Our target is a DUF3247 family protein from Gammaproteobacteria, or possibly one domain of it. The site combines its N-terminal stretch, a nearby loop and the face of several strands.

Here is the target sequence: MSRIAPRIHTDPAQIARLEALLPQLDGETQVELILHDGRRLLGTVAVRPTVQQYRNVAGDEGSNGQLRVDDYDTPVQQHHVWLDEIASIRRLPPRV

And here is our starting design, a helical minibinder of 79 residues: SEREELERIFELFAESVGDPARYKEFAREIQRHPELRRELLRELRPLVEEYARTGDEGRFRREFERIVAKYRRRLEAAR

This is the structural model for those sequences.
Amino acid sequence: MSRIAPRIHTDPAQIARLEALLPQLDGETQVELILHDGRRLLGTVAVRPTVQQYRNVAGDEGSNGQLRVDDYDTPVQQHHVWLDEIASIRRLPPRV
Amino acid sequence: SEREELERIFELFAESVGDPARYKEFAREIQRHPELRRELLRELRPLVEEYARTGDEGRFRREFERIVAKYRRRLEAAR
């Protein structure tokens, strides 16, 4: 009961979509994320995320996941992204 | 209940900023004032709905903090 999300999902197709993101998000991977709202984030995955059970504010239960990304240019700044916000993922080449 | 709803909203904020202790005392105190709690919920519900819709964590944090500061002052006046 301590895990709260702004949105939760119960539809099996949506849950499968969230889970399909995970192989692209191993820890230490550098990625470009395009979010459904058009935001673009560049950074390094801190820890590989998981799809877990959450409650929303209304108390309904369902699935989501948190992704933490250290910002590409300012790594001490960490971004928190919910898996259902991700429209696309692209792996970046290693830094030189 | 309104008590449980407020608890979940504060938990959502704590998840968003990673500082669970920052508003702990305020949350406990406001639960002792049902009229102020109801007013606070009226202001927080639209903000939570917007955050759920947009994913704009920064805006959620800023507006949450602004609203809570207003009610913190009202609690101090009620003492």

Every structure and every change in binding you will meet is computed, not measured. Each mutant is made from the best design so far, which we call the template, and edits are always in the binder.

## Mutant 1: p.Glu15Gln and p.Asp56Asn

We begin by turning two acids into amides, p.Glu15Gln and p.Asp56Asn. Glu15, in helix 1, only grazes target Arg3, Ile4, Gln66 and His80; Asp56, in a loop, makes no lasting contact.

The mutant is predicted to bind more tightly and becomes the template. Gln15 rests against target Ile4 and hydrogen-bonds to its backbone, while its own backbone bonds to target Arg68. An amide can donate hydrogen bonds where a carboxylate cannot, which may explain the gain, though Asn56 could contribute.

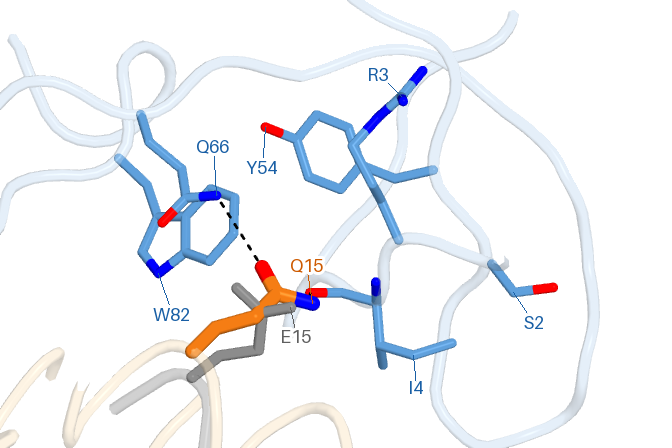
Here is p.Glu15Gln, old side chain gray and new one orange, with target residues including Arg3, Ile4 and Gln66 in blue. In every panel, a dashed line is a polar contact in that particular model; the text counts only contacts that most of the models share.

## Mutant 2: p.Ala52Glu

In helix 3, p.Ala52Glu replaces an alanine that sits against target Pro6 and bonds through its backbone to target Arg7.

It ranks far lower. Glu52 keeps both contacts, but binder Gln15 loses its hydrogen bonds and binder Val48 leaves target Val57. The longer, charged side chain probably shifts the whole binder.

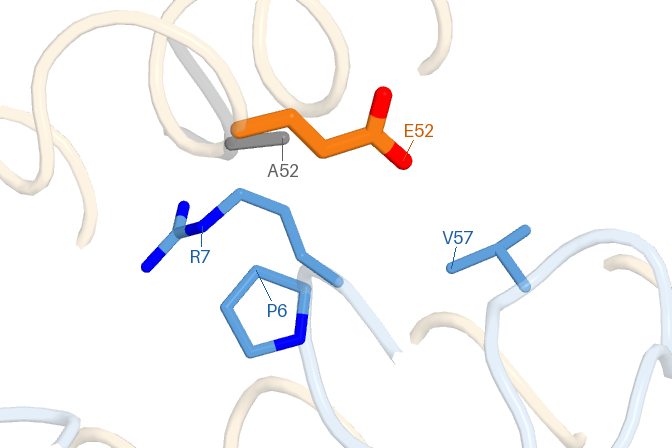
We see p.Ala52Glu beside target Pro6, Arg7 and Val57.

## Mutant 3: p.Tyr51Trp and p.Glu57Lys

Now take p.Tyr51Trp with p.Glu57Lys. Tyr51, in helix 3, touches target Pro6 and hydrogen-bonds to Trp82. Glu57, in helix 4, leans on target His80 and hydrogen-bonds to it.

The pair is expected to hurt badly, and the binder can no longer be placed reliably. Trading tyrosine's hydroxyl for a bulkier ring could be responsible, as could the charge reversal.

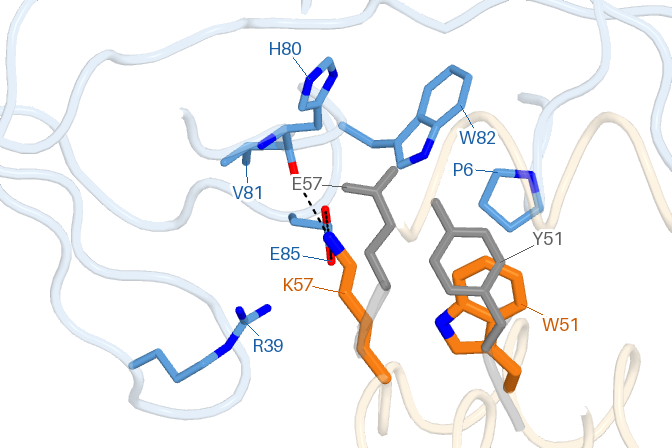
Target Pro6, His80 and Trp82 accompany p.Tyr51Trp and p.Glu57Lys.

## Mutant 4: p.Leu12Pro and p.Gly55Leu

This mutant combines p.Leu12Pro and p.Gly55Leu. Leu12, in helix 1, nestles against target Ile4, Ala5 and Pro6, while loop residue Gly55 brushes target Arg39 and Glu85.

Predicted binding is far weaker, with no dependable arrangement of the complex. Proline probably disrupts the helix, and leucine may not suit a loop shaped around glycine.

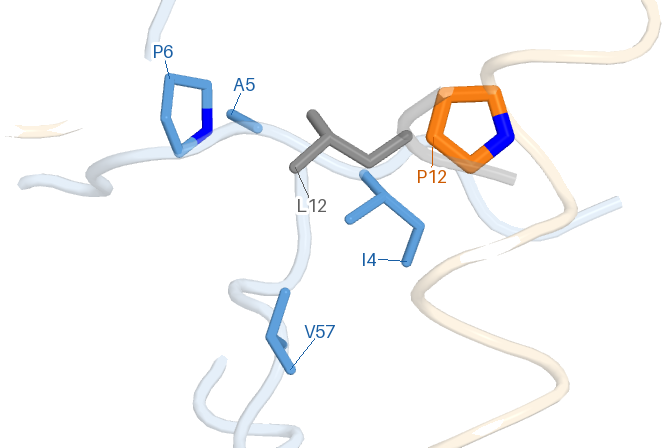
Laid onto the template's pose, p.Leu12Pro appears with target Ile4, Ala5, Pro6 and Val57.

## Mutant 5: p.Leu12Arg and p.Gln15Asp

What about charges in helix 1, with p.Leu12Arg and p.Gln15Asp? Leu12 covers target Ile4 through Pro6, and Gln15 hydrogen-bonds to target Ile4 and Arg68.

This ranks far lower, and its position on the target is uncertain. Arginine would put charge on a nonpolar patch, and aspartate's side chain cannot donate glutamine's hydrogen bond; either might be the cause.

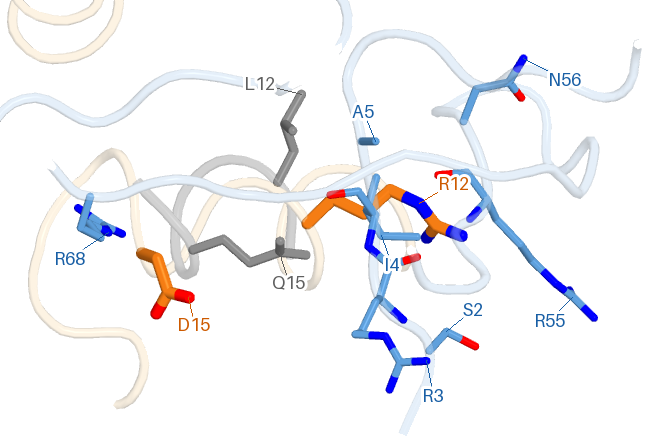
Overlaid on the template's pose are p.Leu12Arg and p.Gln15Asp, with target Ile4, Ala5 and Arg68.

## Mutant 6: p.Leu12Glu

A single edit, p.Leu12Glu, replaces the leucine lying on target Ile4, Ala5 and Pro6.

The mutant is predicted to bind far more weakly, and no convincing complex emerges. Here position 12 alone is responsible, probably because burying a carboxylate against nonpolar groups is costly.

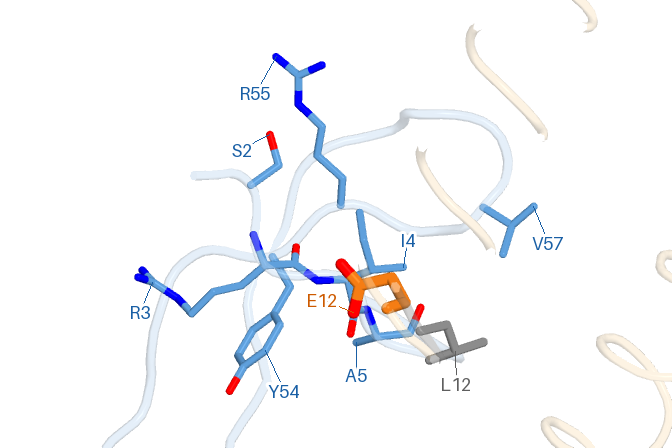
Set on the template's pose, p.Leu12Glu is shown near target Ile4, Ala5 and Val57.

## Mutant 7: p.Glu5Phe and p.Arg8Met

Earlier in helix 1 come p.Glu5Phe and p.Arg8Met. Glu5 skims target Val57. Arg8 lies along target Ile4, Val57 and Gly59, hydrogen-bonding to the backbone of Val57 and Ala58.

These edits are expected to hurt greatly, leaving no trustworthy contacts to read. Methionine cannot replace arginine's side-chain hydrogen bonds, a plausible cause, though the phenylalanine may share the blame.

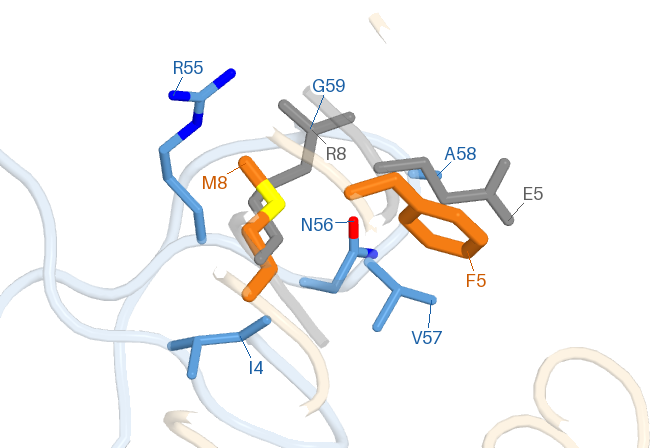
This view shows p.Arg8Met and p.Glu5Phe with target Ile4, Val57, Ala58 and Gly59.

## Mutant 8: p.Ser16Val

Near the end of helix 1, p.Ser16Val changes a serine that just reaches target Arg68.

It ranks higher, and we carry it forward. Val16 lightly touches target Arg68, His80 and Trp82. A small nonpolar group may suit those aromatic rings, although such faint contacts make that tentative.

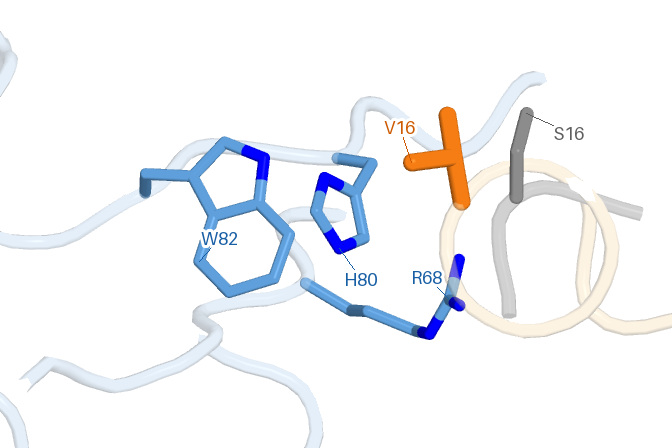
Here p.Ser16Val faces target Arg68, His80 and Trp82.

## Mutant 9: p.Glu11Gln and p.Val17Thr

Staying in helix 1, we have p.Glu11Gln and p.Val17Thr. Glu11 rests on target Ile4, while Val17 has no regular partner on the target.

Binding is predicted to weaken. Gln11 keeps target Ile4 and adds Met1, Thr17 stays off the interface, and binder Gln15 loses its backbone bond to target Arg68. That loss might contribute, but we cannot assign it to either edit.

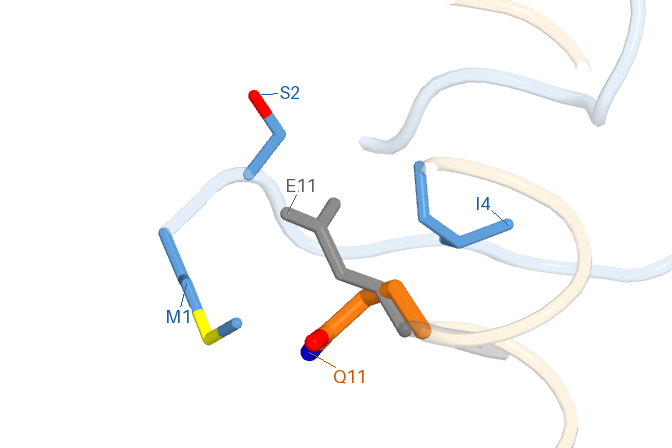
Target Met1, Ser2 and Ile4 are drawn around p.Glu11Gln.

## Mutant 10: p.Glu11Gln

Now p.Glu11Gln comes alone, again replacing the glutamate on target Ile4.

This also ranks lower, so the glutamine is enough to hurt in this template. It touches target Met1 and Ile4, and nothing is lost elsewhere; the contacts don't explain the drop.

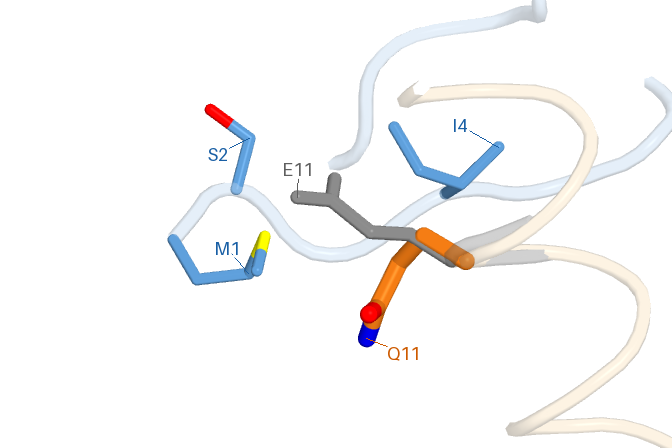
We see p.Glu11Gln with target Met1, Ser2 and Ile4.

## Mutant 11: p.Glu5Ser and p.Leu12Val

Two side chains shrink with p.Glu5Ser and p.Leu12Val. Glu5 grazes target Val57, and Leu12 now sits on target Ile4 and Ala5.

Far weaker binding is predicted, with no settled placement. Valine is nonpolar but shorter than leucine and less suited to helices, so shape may matter here, though the serine's effect is not separated.

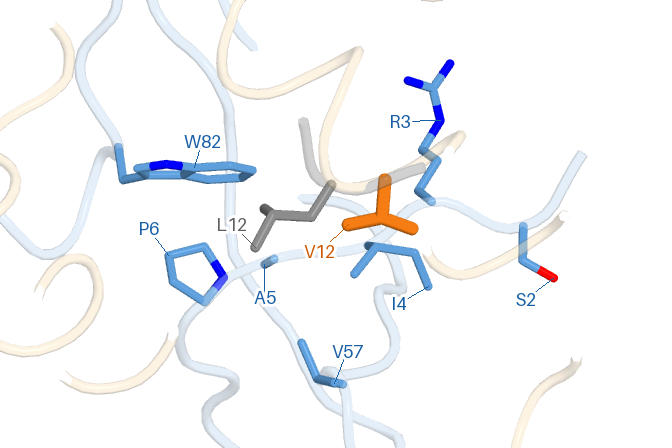
Superimposed on the template's pose, p.Leu12Val lies by target Ile4, Ala5 and Pro6.

## Mutant 12: p.Arg22Lys, p.Glu35Arg and p.Glu57Ser

The edits p.Arg22Lys, p.Glu35Arg and p.Glu57Ser fall in helices 2, 3 and 4, respectively. Of the old residues, only Glu57 reaches the target, faintly, at His80.

Together they are expected to help, and all three enter the template. None of the new residues holds a target contact, and binder Arg8 even loses its bond to target Ala58. The contacts leave this gain unexplained.

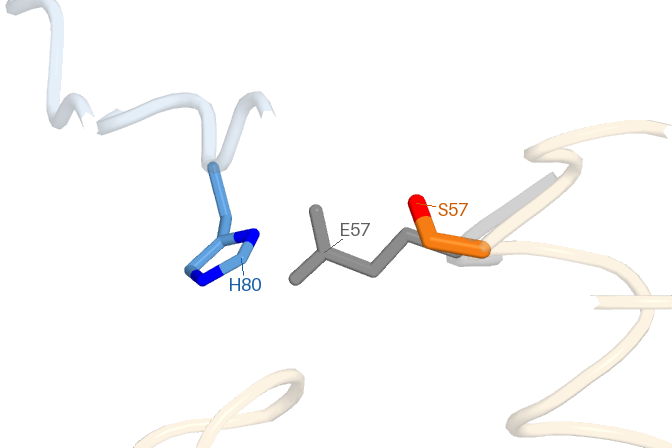
Here is p.Glu57Ser with target His80.

## Mutant 13: p.Glu5Lys and p.Gln15Phe

Consider p.Glu5Lys with p.Gln15Phe. Glu5 brushes target Val57. Gln15 lies against target Arg3 and Ile4, with hydrogen bonds to target Ile4, Gln66 and Arg68.

The mutant ranks lower. Lys5 remains marginal. Phe15 turns to target Gln66, Arg68, His80 and Trp82, its backbone bonding to Arg68 and His80, and binder Leu12 gains target Pro6. This new packing may fail to repay the lost amide hydrogen bonds, although the lysine could also matter.

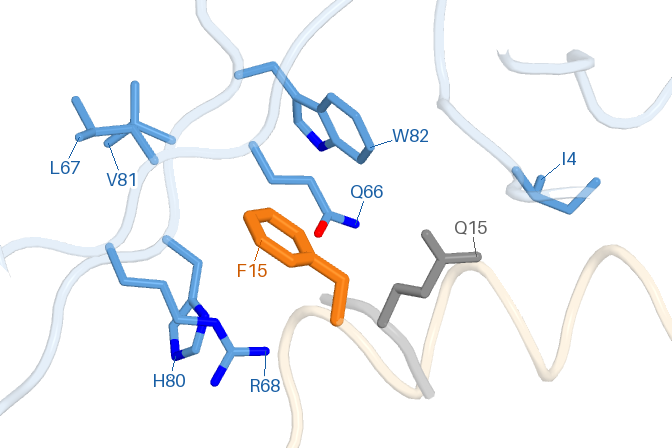
This view places p.Gln15Phe among target Ile4, Gln66, Arg68, His80 and Trp82.

## Mutant 14: p.Arg8Lys

With p.Arg8Lys, one positive residue replaces another. Arg8 contacts target Ile4, Val57 and Gly59, bonds to Val57's backbone, and lies near the like charge of target Arg55.

It is predicted to bind far more weakly. Lys8 keeps target Ile4 and Val57 but loses Gly59 and the hydrogen bond. Despite some gains elsewhere, binder Ile9 and Val48 leave target Val57, and binder Gln15 loses target Arg68. Arginine's flat guanidinium group seems to secure this target loop in a way charge alone cannot.

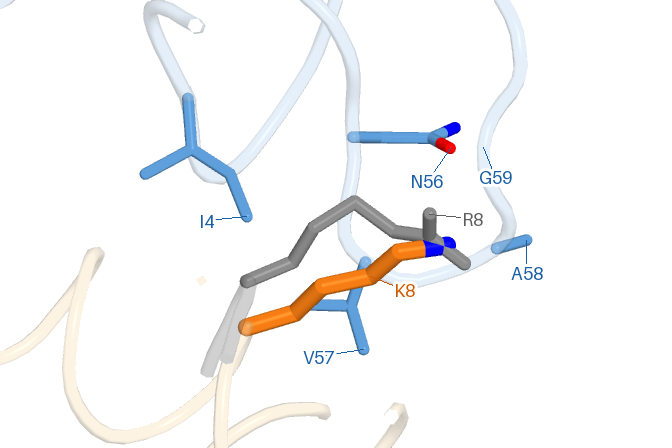
Target Ile4, Val57 and Gly59 surround p.Arg8Lys.

## Mutant 15: p.Arg8Lys and p.Leu12Asn

Here p.Arg8Lys is joined by p.Leu12Asn. Arg8 holds the target loop around Val57, and Leu12 covers target Ile4 and Ala5.

The pair ranks far lower, with no credible docking. Lysine is already damaging alone, and a polar asparagine probably suits the nonpolar patch poorly.

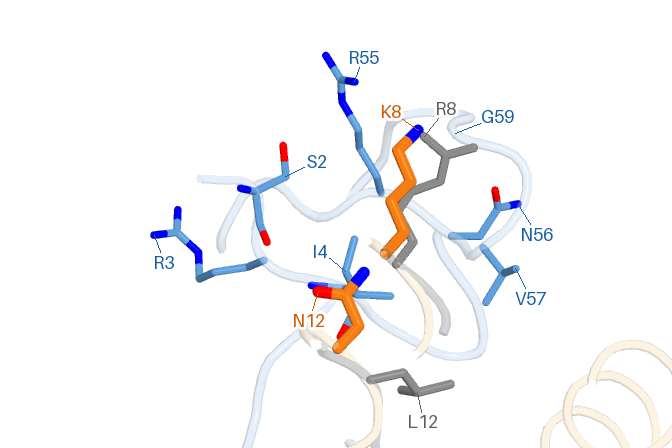
Laid onto the template's pose, p.Leu12Asn and p.Arg8Lys appear with target Ile4, Val57 and Gly59.

## Mutant 16: p.Glu5Arg and p.Glu11Asp

Next are p.Glu5Arg and p.Glu11Asp. Glu5 skims target Val57, and Glu11 leans on target Ile4.

Predicted binding is about the same, so the template stays. Arg5 settles against target Val57; Asp11 touches target Met1 and Ile4 and bonds to Ser2's backbone. Binder Arg8 is no longer close to target Arg55. Perhaps these peripheral contacts merely replace equally good ones with water, or the edits offset each other.

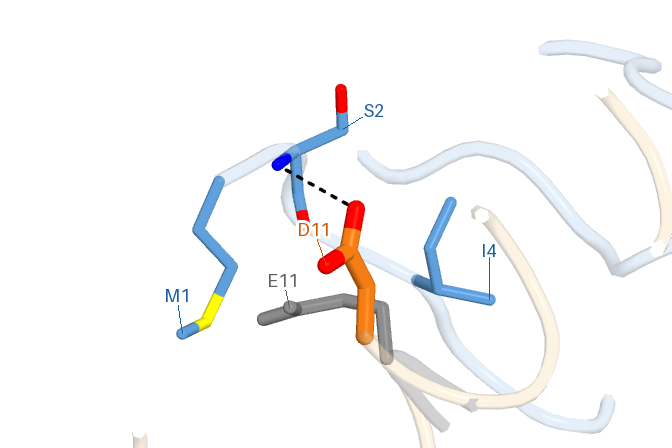
We see p.Glu11Asp beside target Met1, Ser2 and Ile4.

## Mutant 17: p.Ile9Ala

In helix 1, p.Ile9Ala shortens a side chain that presses on target Val57.

The edit is expected to hurt. Ala9 hardly reaches that valine. Binder Glu5 and Arg8 gain contacts nearby, but hydrogen bonds to target Arg39, Arg68 and Trp82 disappear. Isoleucine's bulk probably helps seat the whole binder.

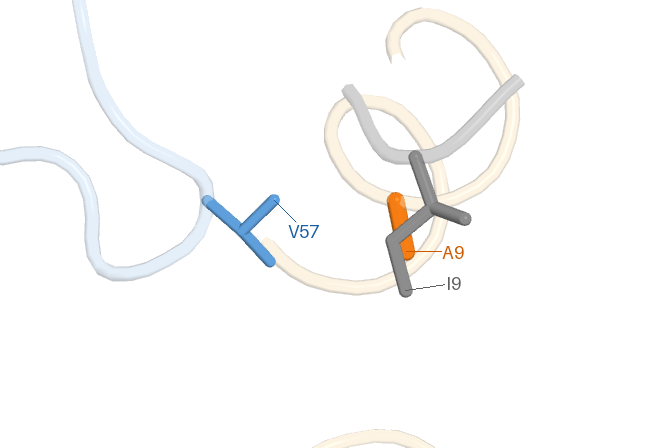
Here p.Ile9Ala is drawn with target Val57.

## Mutant 18: p.Glu11Gln and p.Val17Thr

The pair p.Glu11Gln and p.Val17Thr returns on the current template. Glu11 touches target Ile4, and Val17 has no persistent contact.

This time it ranks higher, and both edits are kept. Gln11 again touches target Met1 and Ile4, Thr17 stays clear, and binder Arg8 no longer sits near target Arg55. Less repulsion might help, but mutant 16 shares that change without benefit. The reversal from mutant 9 may reflect the edits inherited from mutant 12; the contacts don't settle it.

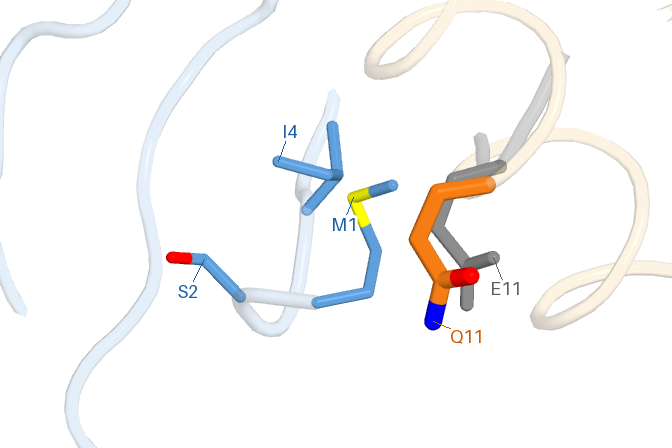
Target Met1, Ser2 and Ile4 appear alongside p.Glu11Gln.

## Mutant 19: p.Gln11Trp, p.Gly18Gln and p.Val48Trp

Three residues grow with p.Gln11Trp, p.Gly18Gln and p.Val48Trp. Gln11 contacts target Met1 and Ile4, loop residue Gly18 grazes target Arg68, and Val48, in helix 3, meets target Val57.

The mutant is predicted to bind far more weakly, and its placement is unresolved. Tryptophan may crowd target Val57, but any of the three edits could be responsible.

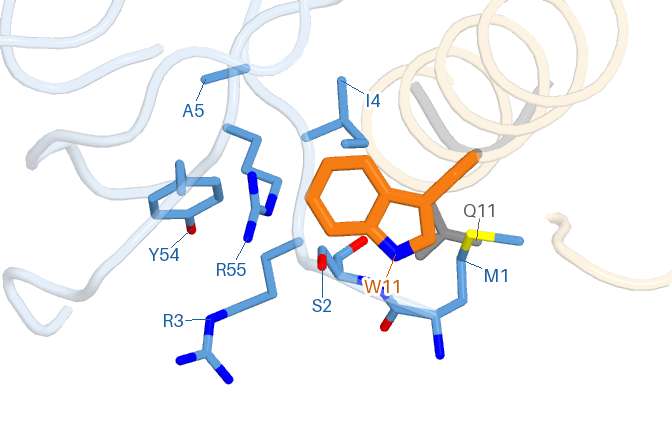
Overlaid on the template's pose, p.Gln11Trp is shown with target Met1, Ser2, Arg3 and Ile4.

## What this target wants

The best design is mutant 18, which ranks far higher than the start. It carries p.Glu11Gln, p.Glu15Gln, p.Ser16Val, p.Val17Thr, p.Arg22Lys, p.Glu35Arg, p.Asp56Asn and p.Glu57Ser, and its interface is predicted with confidence.

Here is its sequence: SEREELERIFQLFAQVTGDPAKYKEFAREIQRHPRLRRELLRELRPLVEEYARTGNSGRFRREFERIVAKYRRRLEAAR

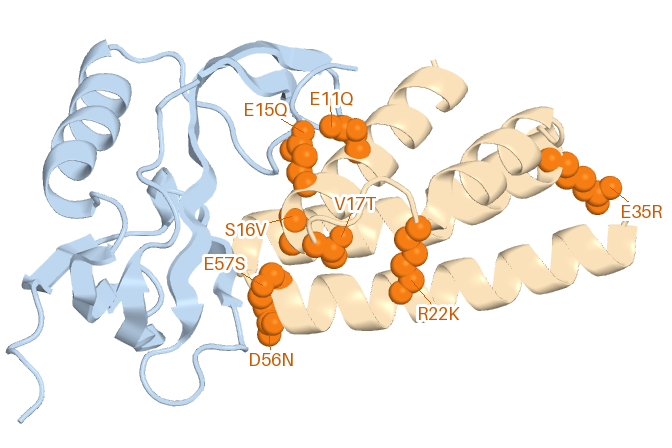
The whole final complex shows the target in pale blue and the binder in pale orange, with side chains that differ from the start as orange spheres.

The predictions favor a binder whose first helix grips target Ile4 and Val57 and hydrogen-bonds to the backbone there. That means arginine at binder position 8, sizeable aliphatic side chains like Ile9 and Leu12, and probably an amide at 15. Valine is preferred to serine at 16, where it finally rests on target His80 and bonds through its backbone to target Arg68.

Binder Val48, Tyr51, Ala52 and Gly55 complete the interface: valine against target Val57, tyrosine between target Pro6 and Trp82, a small side chain on Pro6, and a backbone bond to target Arg39. Of these, only Ala52 is tested alone.

The predictions argue against lysine at 8, alanine at 9, and glutamate at 12 or 52. Every mutant that replaces Leu12 ranks far lower, and tryptophan at 48 or 51 is suspect, though only from combined edits. Position 11 depends on its context, and extra contacts alone do not promise tighter predicted binding.